# Reshaping a minibinder against a chromosome initiation inhibitor

Our target was a chromosome initiation inhibitor from Gammaproteobacteria, or possibly a single domain of that protein. The site combined an exposed strand edge with a neighbouring stretch of largely hydrophobic helix surface.

The target sequence: MADYLGRVDYLCVASPSFIKRYFSQGVNRETLMKAPAVAYDQHDKMHQKFVNQHFNIMRGNILKHTVRSSEAFVKLAVAGVAYCLIPKLQIQDELESGALIELTPNILLSHQIYWHHWQLESGVLSEVSDAIIGHARQFLPQ

The starting minibinder, 69 residues long: MTTVYFFLSPSPDDFDDDDDDDVVVVVVNVDDDDDDDYEVKIEGYNNPFLVLLLARLLRRWQRWRRRRR

The predicted pose of the binder on its target:
């Protein structure tokens, strides 16, 4: 059984200093291929899908580093080391302060998130499942 | 001890091996003799935001349950 929880919107972002250094002439196929990116690992399909769909950049044509920590993504982006694709919900403060800026306004990637569970008999199992569903729907945009 | 698995993923339908890096698993171990004796663990693949999200939701539930009792 699968219950819809909401969506996670991912934004392509970088710091102002990174933008001045790599995107002063604009954000396009050529500049995205030259600027260093960070992805979760070598199997991170989201970043590749994003640049292929919107900028026609083929696999292997991005200067990409991998980091296995979501917190490290934010730190590297803020430090001006790379651009990256990060959940909007994770960087609200950085967007508000201007520490991170959207490279591609109006272009984003969205995931619709589902909770999978089997038929539950009773007790704590049904409590935890109902709480996850209810709380996630309050927290995530629909 | 009974072990039950729940999954969080971006797919509504079939749950297969092709996209394991987008799946986060919740494991609940419940004592066969006492439903109120349980343990909850998060076992994630390579989606760190979904792990953090799930941990937040579980902590909220645990606080709510404690307050109710």
């Amino acid at each position: 059984m699968a219950d819809y929880l909401g969506r996670v919107d991912y934004l392509c972002v970088a710091s102002p200093s990174f933008i001045k250094r790599y995107f002063s002439q604009g954000v396009n196929r050529e500049t995205l291929m030259k600027a260093p990116a960070v992805a979760y690992d070598q199997h991170d399909k989201m970043h590749q899908k994003f640049v292929n769909q919107h900028f026609n950049i083929m696999r292997g044509n991005i200067l990409k580093h991998t980091v296995r920590s979501s917190e490290a993504f934010v730190k590297l982006a803020v430090a001006g080391v790379a651009y990256c694709l990060i959940p909007k919900l994770q960087i609200q403060d950085e967007l508000e302060s201007g520490a991170l800026i959207e490279l591609t306004p109006n272009i984003l990637l969205s995931h619709q998130i589902y909770w999978h569970h089997w038929q539950l008999e009773s007790g704590v199992l049904s409590e935890v499942s109902d709480a996850i569903i209810g709380h996630a729907r309050q927290f995530l945009p629909q | 001890m009974t072990t039950v698995y729940f999954f969080l993923s971006p797919s509504p339908d079939d749950f297969d091996d092709d996209d394991d890096d987008d799946v986060v698993v919740v494991v609940v171990n419940v004592d066969d003799d006492d439903d109120d004796d349980y343990e909850v663990k998060i076992e994630g693949y390579n989606n760190p935001f979904l792990v953090l999200l799930l941990a937040r939701l579980l902590r909220r539930w645990q606080r709510w349950r404690r307050r109710r009792r």

In the starting model, the binder's first strand paired with the target's strand around Y114 and H116, while the binder's helix lay along the target helix carrying V128, I132 and H135. Every structure and binding outcome here was computed, and none was measured. A script chose the replacements, and each trial was built from and compared with the best design up to that point, which we will call the working design.

## Trial 1: Y38F

Under Y38F, predicted binding to the target was about the same. On the binder's third strand, either ring rested against the target's V124, although the binder's F6 lost touch with target V128. The tyrosine hydroxyl apparently added little, and Y38 stayed.

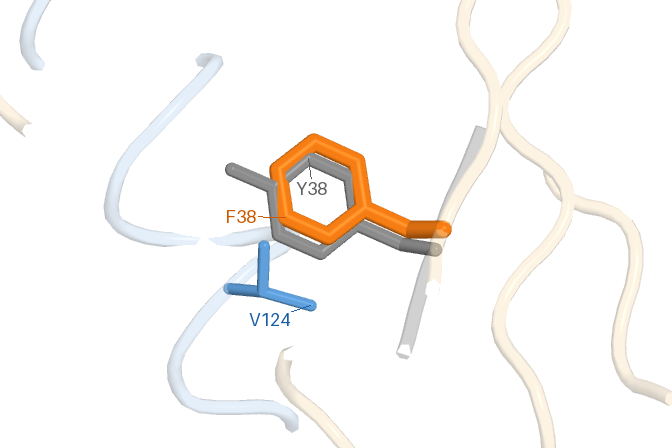
Y38F beside target V124, with the old side chain in gray, the new one in orange and target residues in blue. These views use one predicted model apiece and draw its polar contacts as dashes; the discussion ignores those that don't recur across predictions.

## Trial 2: W64E

The W64E variant was predicted to bind more strongly. The tryptophan, on the binder's helix, had made no lasting contact with the target, whereas glutamate formed a hydrogen bond to target H135. Trading an idle hydrophobic ring for a polar partner plausibly explained the gain, and E64 entered the working design.

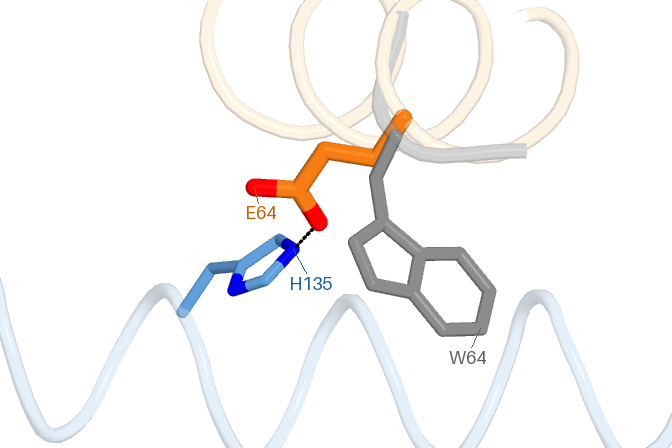
W64E shown with the target's H135.

## Trial 3: L54I and E64W

The variant with L54I and E64W was, by prediction, neither clearly stronger nor weaker than the working design. In the binder's helix, isoleucine kept the leucine's contact with target W115 and also reached I132. The restored tryptophan gave up the hydrogen bond to target H135 and leaned on E127. A gain may have offset a loss, but L54I was never tested alone. Neither replacement was kept.

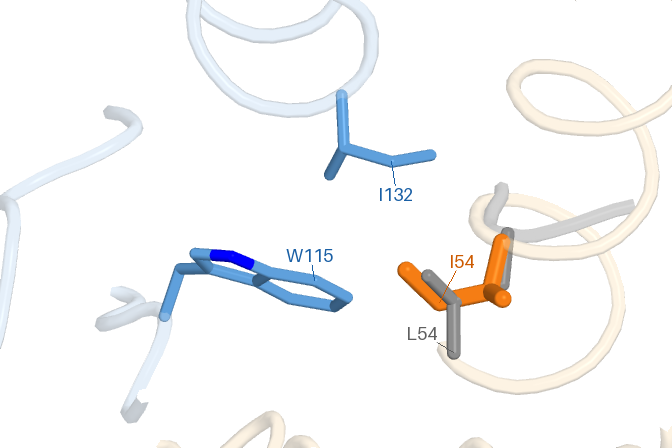
L54I with target residues W115 and I132.

## Trial 4: F7Y

Next came F7Y, and the resulting binder was modelled as about equally tight. This residue on the binder's first strand kept its backbone hydrogen bond and its packing with target H116, while contact with target W118 dropped away. Strand pairing uses main-chain atoms, which may be why an added hydroxyl mattered little. F7 remained.

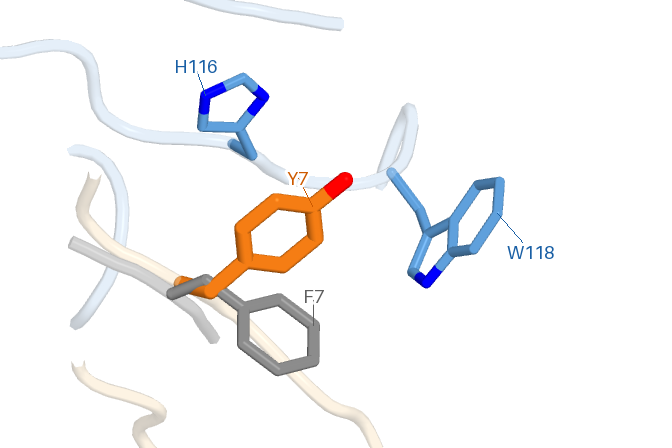
F7Y alongside the target's H116 and W118.

## Trial 5: F7Y and L57F

Given F7Y and L57F together, computed binding stayed roughly level. The tyrosine behaved as before. On the binder's helix, phenylalanine kept the leucine's contacts with target H135 and A136 but exchanged I132 for F139, and the binder's L54 picked up I132. The hydrophobic packing seemed simply to have been redistributed, and the pair was set aside.

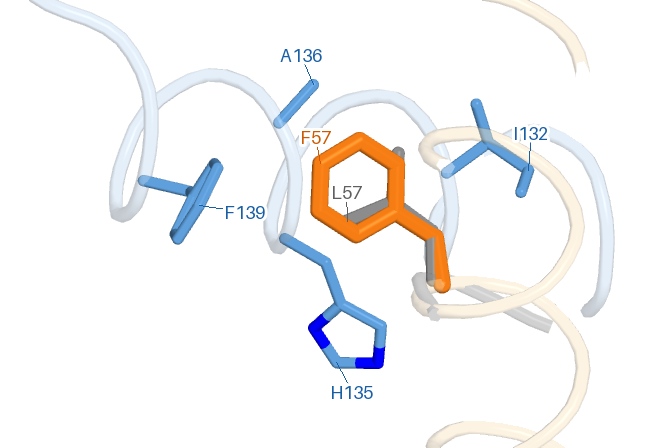
L57F among target residues I132, H135, A136 and F139.

## Trial 6: L58H

The predicted verdict on L58H was reduced binding. Leucine on the binder's helix had packed against target I132, which histidine only grazed, and the binder's F6 lost its contact with target V128. A rigid, polar ring was probably a poor fit for this hydrophobic spot, so L58 stayed.

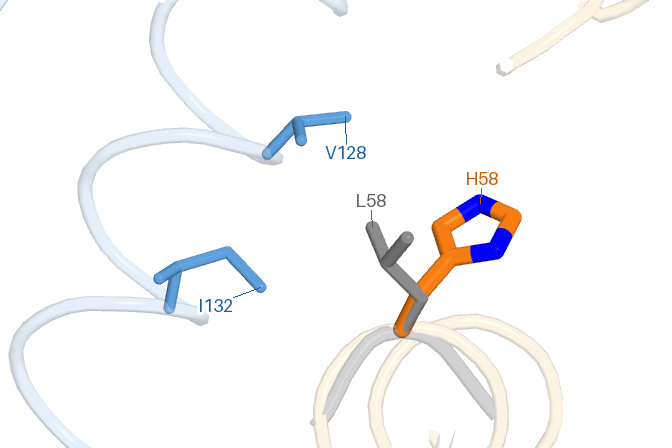
L58H near the target's V128 and I132.

## Trial 7: P10T

Under P10T, modelled binding was better. In the loop following the binder's first strand, both proline and threonine touched target H111. The new contact appeared elsewhere, as a hydrogen bond from the binder's N47 to the target's Y10. Releasing proline's backbone constraint may have let the binder settle differently, though the contacts did not establish that. T10 was carried forward.

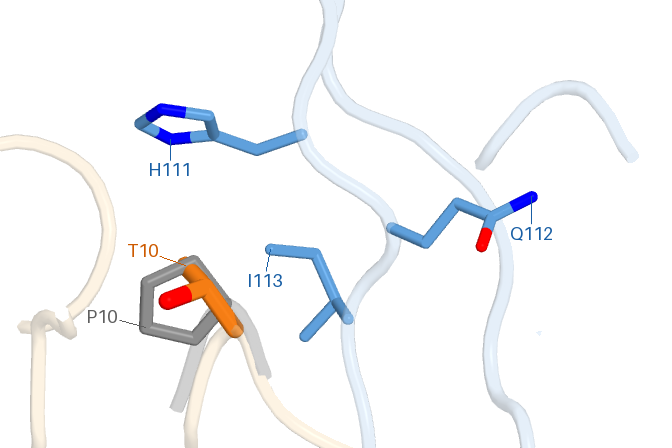
P10T with target residues H111, Q112 and I113.

## Trial 8: V26L, P48L and R60H

The variant combining V26L, P48L and R60H was expected to bind about as strongly as the working design. On the binder's second strand, L26 still met target W115. In the helix, L48 kept target S70 but lost Y40, and H60 lay against target H135 without the arginine's hydrogen bonds to H135 and Q138.

The links from binder N47 to target Y10 and from binder L58 to target I132 also disappeared. The contacts did not explain why these losses cost so little. None of the replacements was retained.

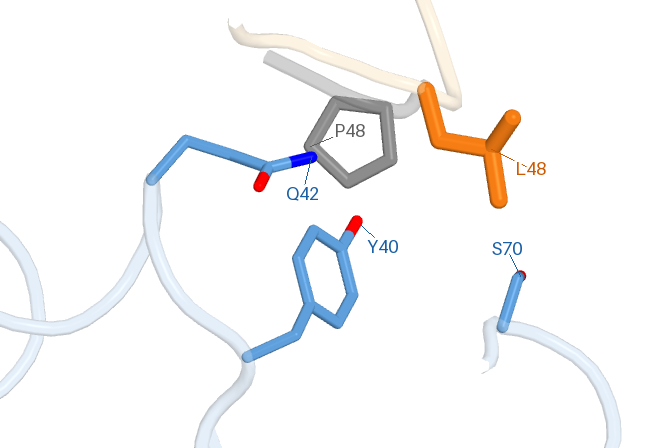
P48L with the target's Y40, Q42 and S70.

## Trial 9: D35E

Built from the working design, the D35E variant was neither appreciably stronger nor weaker in the prediction. Aspartate in this binder loop had packed against target V124 and hydrogen-bonded to its backbone, whereas the longer glutamate hardly reached that residue. The bond was apparently dispensable, perhaps because water could replace it. D35 stayed.

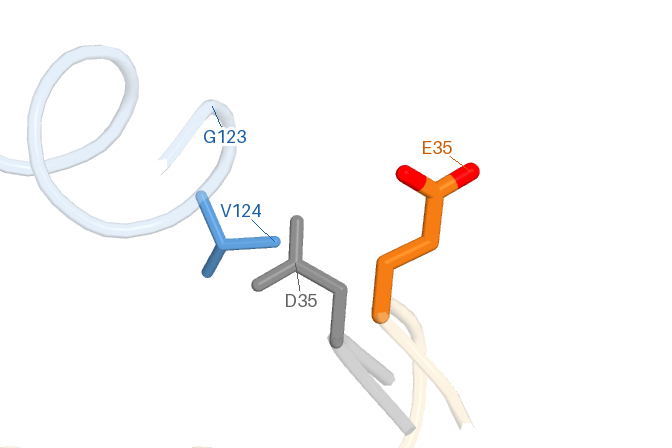
D35E next to target G123 and V124.

## Trial 10: L57F

Here L57F was evaluated alone, and the binder was predicted to be about as tight as before. Again the helix position traded target I132 for F139 while holding H135 and A136. Either hydrophobic side chain seemed to suit this surface, and the leucine remained for now.

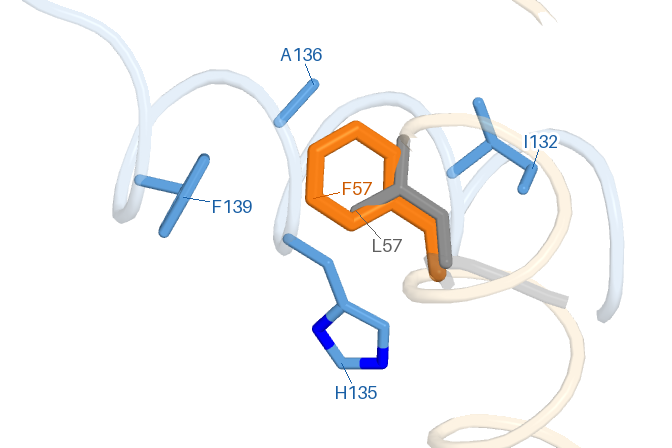
L57F shown against the target's I132, H135, A136 and F139.

## Trial 11: F7Y, D14P and W61F

With F7Y, D14P and W61F, predicted binding rose. Y7 preserved the strand pairing at target H116, and proline in the following loop packed against that same histidine, which aspartate had only brushed. On the binder's helix, the smaller F61 let go of target V124 but kept E127, V128 and A131. Binder F6 lost target V128, and binder L54 lost target W115.

F7Y had been neutral earlier, which pointed toward a firmer loop or a better-fitting helix ring, but the trial could not apportion credit. All three replacements joined the working design.

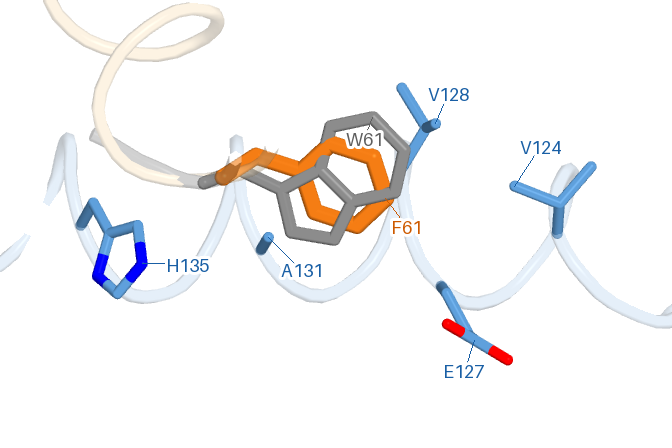
W61F with target residues V124, E127, V128, A131 and H135.

## Trial 12: F6W and P12Q

For F6W with P12Q, the computed verdict was weaker binding. On the binder's first strand, F6 had sat against target W115, H117 and S129. Tryptophan lost S129 but reached L125, V128 and E121, hydrogen-bonding to the last. In the loop, glutamine touched target Y114 just as proline had.

Around them, binder Y38 gained target V128 and L54 regained W115, while binder V26 lost W115 and D35 lost its hold on target G123 and the V124 backbone. The bulky ring may have displaced its neighbours, or the loop may have missed its proline. Both replacements were dropped.

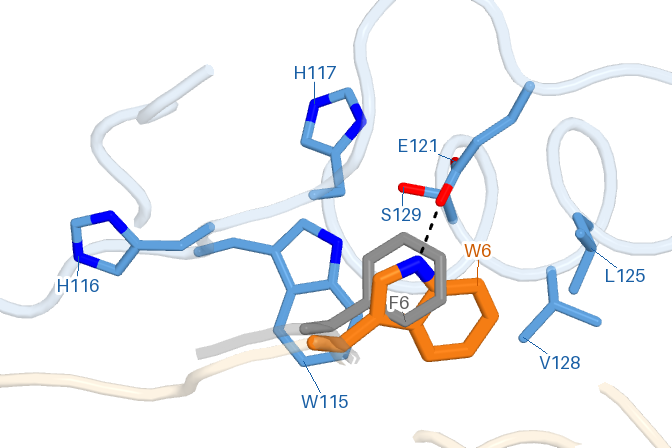
F6W amid the target's W115, H116, H117, E121, L125, V128 and S129.

## Trial 13: F6L

Under F6L, binding was predicted to be worse. Leucine still met target W115 and H117 but fell short of S129, and the binder's D35 lost contact with target G123. Taken with the previous trial, this suggested a pocket suited to phenylalanine's size and flat shape. F6 was retained.

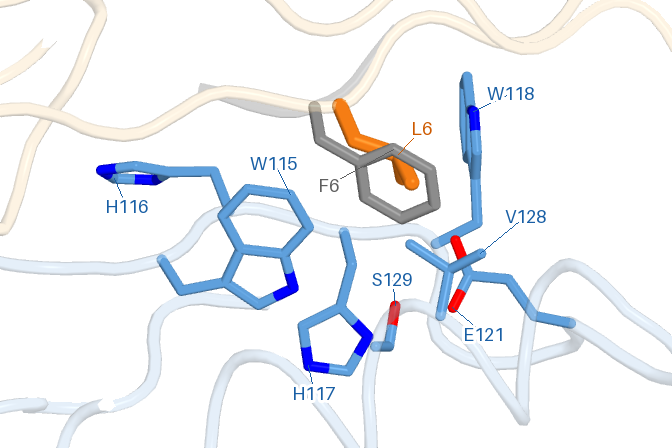
F6L with target residues W115, H116, H117, W118, E121, V128 and S129.

## Trial 14: Y7W, P12L and L57R

The variant carrying Y7W, P12L and L57R was expected to bind less strongly. The strand and loop replacements preserved their contacts with target H116 and Y114, respectively. On the helix, arginine kept target I132 and H135 but shifted from A136 to A131.

Binder R56 lost target F139, and binder R60 lost H135. New contacts from binder L8, F49 and L53 to target L5, F139 and H135, respectively, evidently did not compensate. A charge on this hydrophobic face was a plausible cause, though not an isolated one, and the set was rejected.

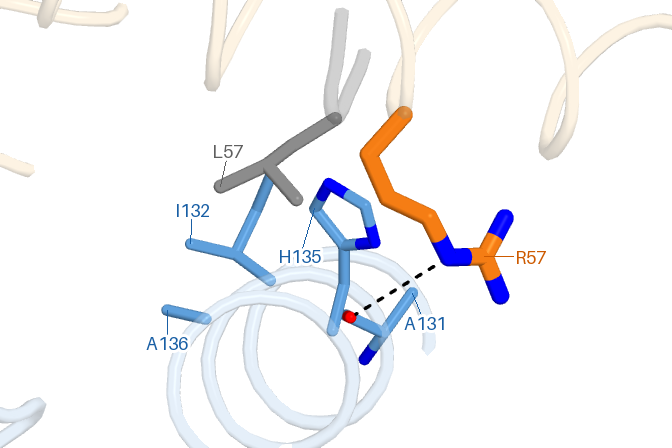
L57R beside the target's A131, I132, H135 and A136.

## Trial 15: L57K

The L57K variant was modelled as a far weaker binder than the working design. Leucine had nestled against target I132, H135 and A136, but with lysine the complex could not be placed reliably, leaving no contacts to interpret. Burying a charge is costly, a likely explanation that also fitted the arginine result and the tolerance for phenylalanine. Lysine was not kept.

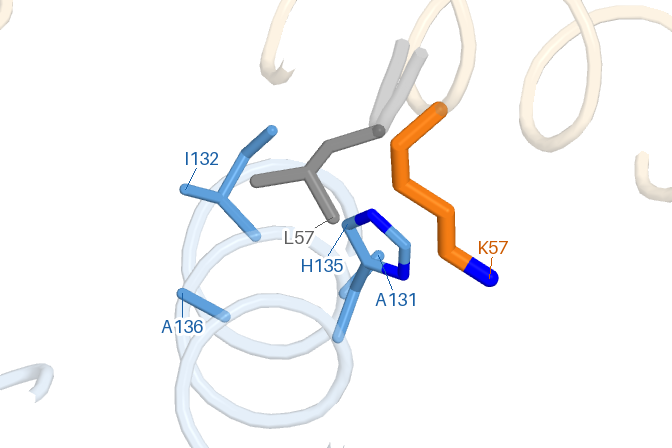
L57K with target residues A131, I132, H135 and A136.

## Trial 16: D20E

We then came to D20E, which gave a binder of about the same predicted strength. Both acids in this binder loop formed a salt bridge with the target's K49, and glutamate also packed against it. A flexible lysine could presumably accommodate either length. D20 remained.

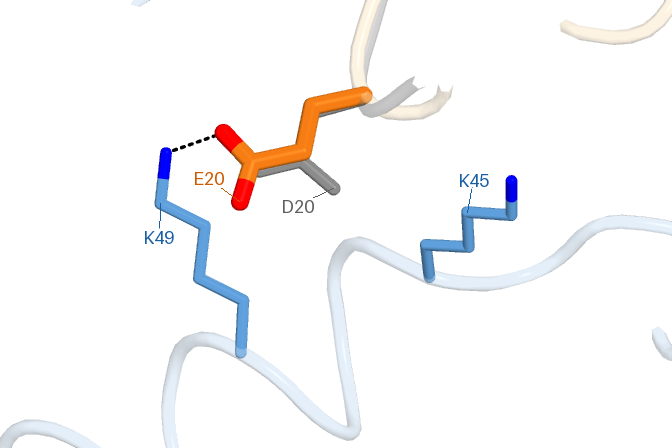
D20E near the target's K45 and K49.

## Trial 17: D21V and L57F

Given D21V and L57F, computed binding rose. Loop position 21 of the binder made no persistent target contact with either side chain. F57 again met target H135, A136 and F139, with binder L54 taking up I132, while binder S9 lost its hydrogen bond to target H116.

Since L57F had been neutral in earlier backgrounds, the valine or the combination may have mattered, but the contacts offered no clear reason. Both were carried forward.

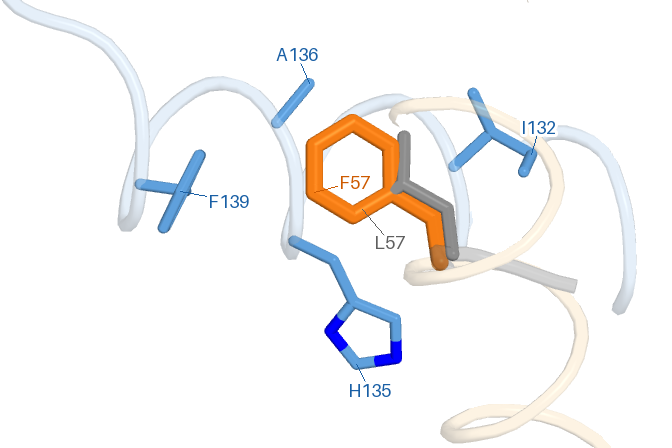
L57F and the target's I132, H135, A136 and F139.

## Trial 18: L58T

The modelled verdict on L58T was essentially unchanged binding. Threonine, like histidine earlier, scarcely touched target I132, so losing that contact was not necessarily costly. Histidine's penalty may instead have come from its bulkier polar ring, although the surrounding design had changed since then. L58 stayed.

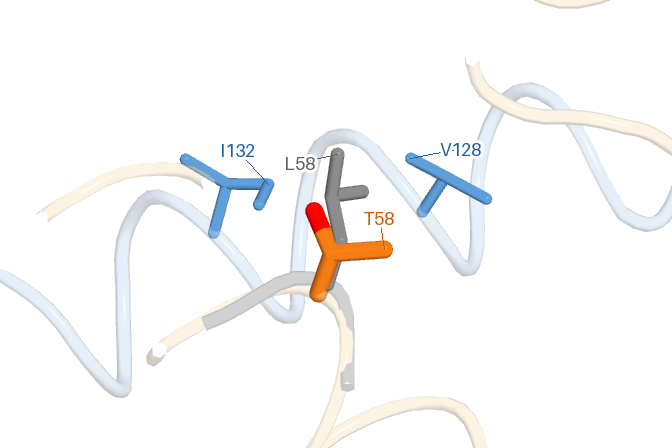
L58T with target residues V128 and I132.

## Trial 19: F49L and F61Y

Under F49L and F61Y, predicted binding was far worse. Near the start of the binder's helix, leucine kept target V8 and P87 but no longer reached L89 and Q90. Further along, tyrosine retained the phenylalanine's packing and added a hydrogen bond to target E127.

Binder S9 regained its bond to target H116, but binder D19, N47 and L54 lost target K45, Y10 and I132, respectively. An underfilled pocket at position 49 was a reasonable suspect, though the new hydroxyl could not be cleared. Neither replacement was kept.

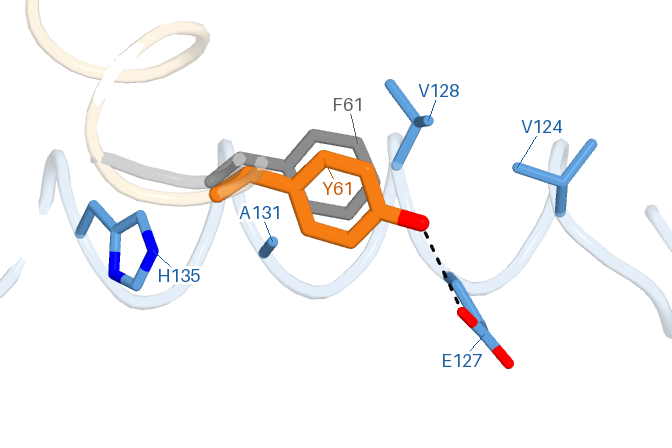
F61Y among the target's V124, E127, V128, A131 and H135.

## The final design

The best design overall came from trial 17 and carried F7Y, P10T, D14P, D21V, L57F, W61F and W64E. It was predicted to bind far better than the start, with a confidently modelled interface.

Its sequence: MTTVYFYLSTSPDPFDDDDDVDVVVVVVNVDDDDDDDYEVKIEGYNNPFLVLLLARFLRRFQRERRRRR

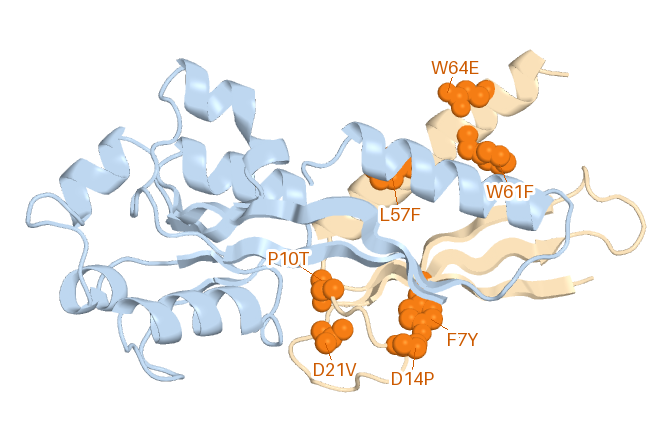
The final complex, with the target in pale blue, the binder in pale orange and side chains that differ from the start as orange spheres.

## What this target wants from a binder

The predictions favored a binder strand paired through positions 7 and 9 with the backbone of target H116 and Y114. Position 7 accepted phenylalanine or tyrosine. Position 6, against target W115 and H117, did best with phenylalanine, and variants with a smaller or larger side chain there fared worse. In the following loop, threonine was preferred to proline at 10, while proline at 14 belonged to a successful combination.

Along the binder's helix, the models favored a hydrophobic face. That meant leucine or phenylalanine at 57 against target H135 and A136, and leucine at 54 and 58 near target I132, with some latitude at both. Phenylalanines at 49, against target V8, P87, L89 and Q90, and at 61, over target V128 and A131, looked worth preserving, although they were only changed in combinations. At the rim, glutamate at 64 offered target H135 a polar partner, and either acid at 20 suited target K49.

The predictions argued against positive charge at binder position 57, histidine at 58, leucine at 6, and leucine at 49 combined with tyrosine at 61. They also cautioned against chasing contacts for their own sake, since new hydrogen bonds appeared in both stronger and weaker predicted binders.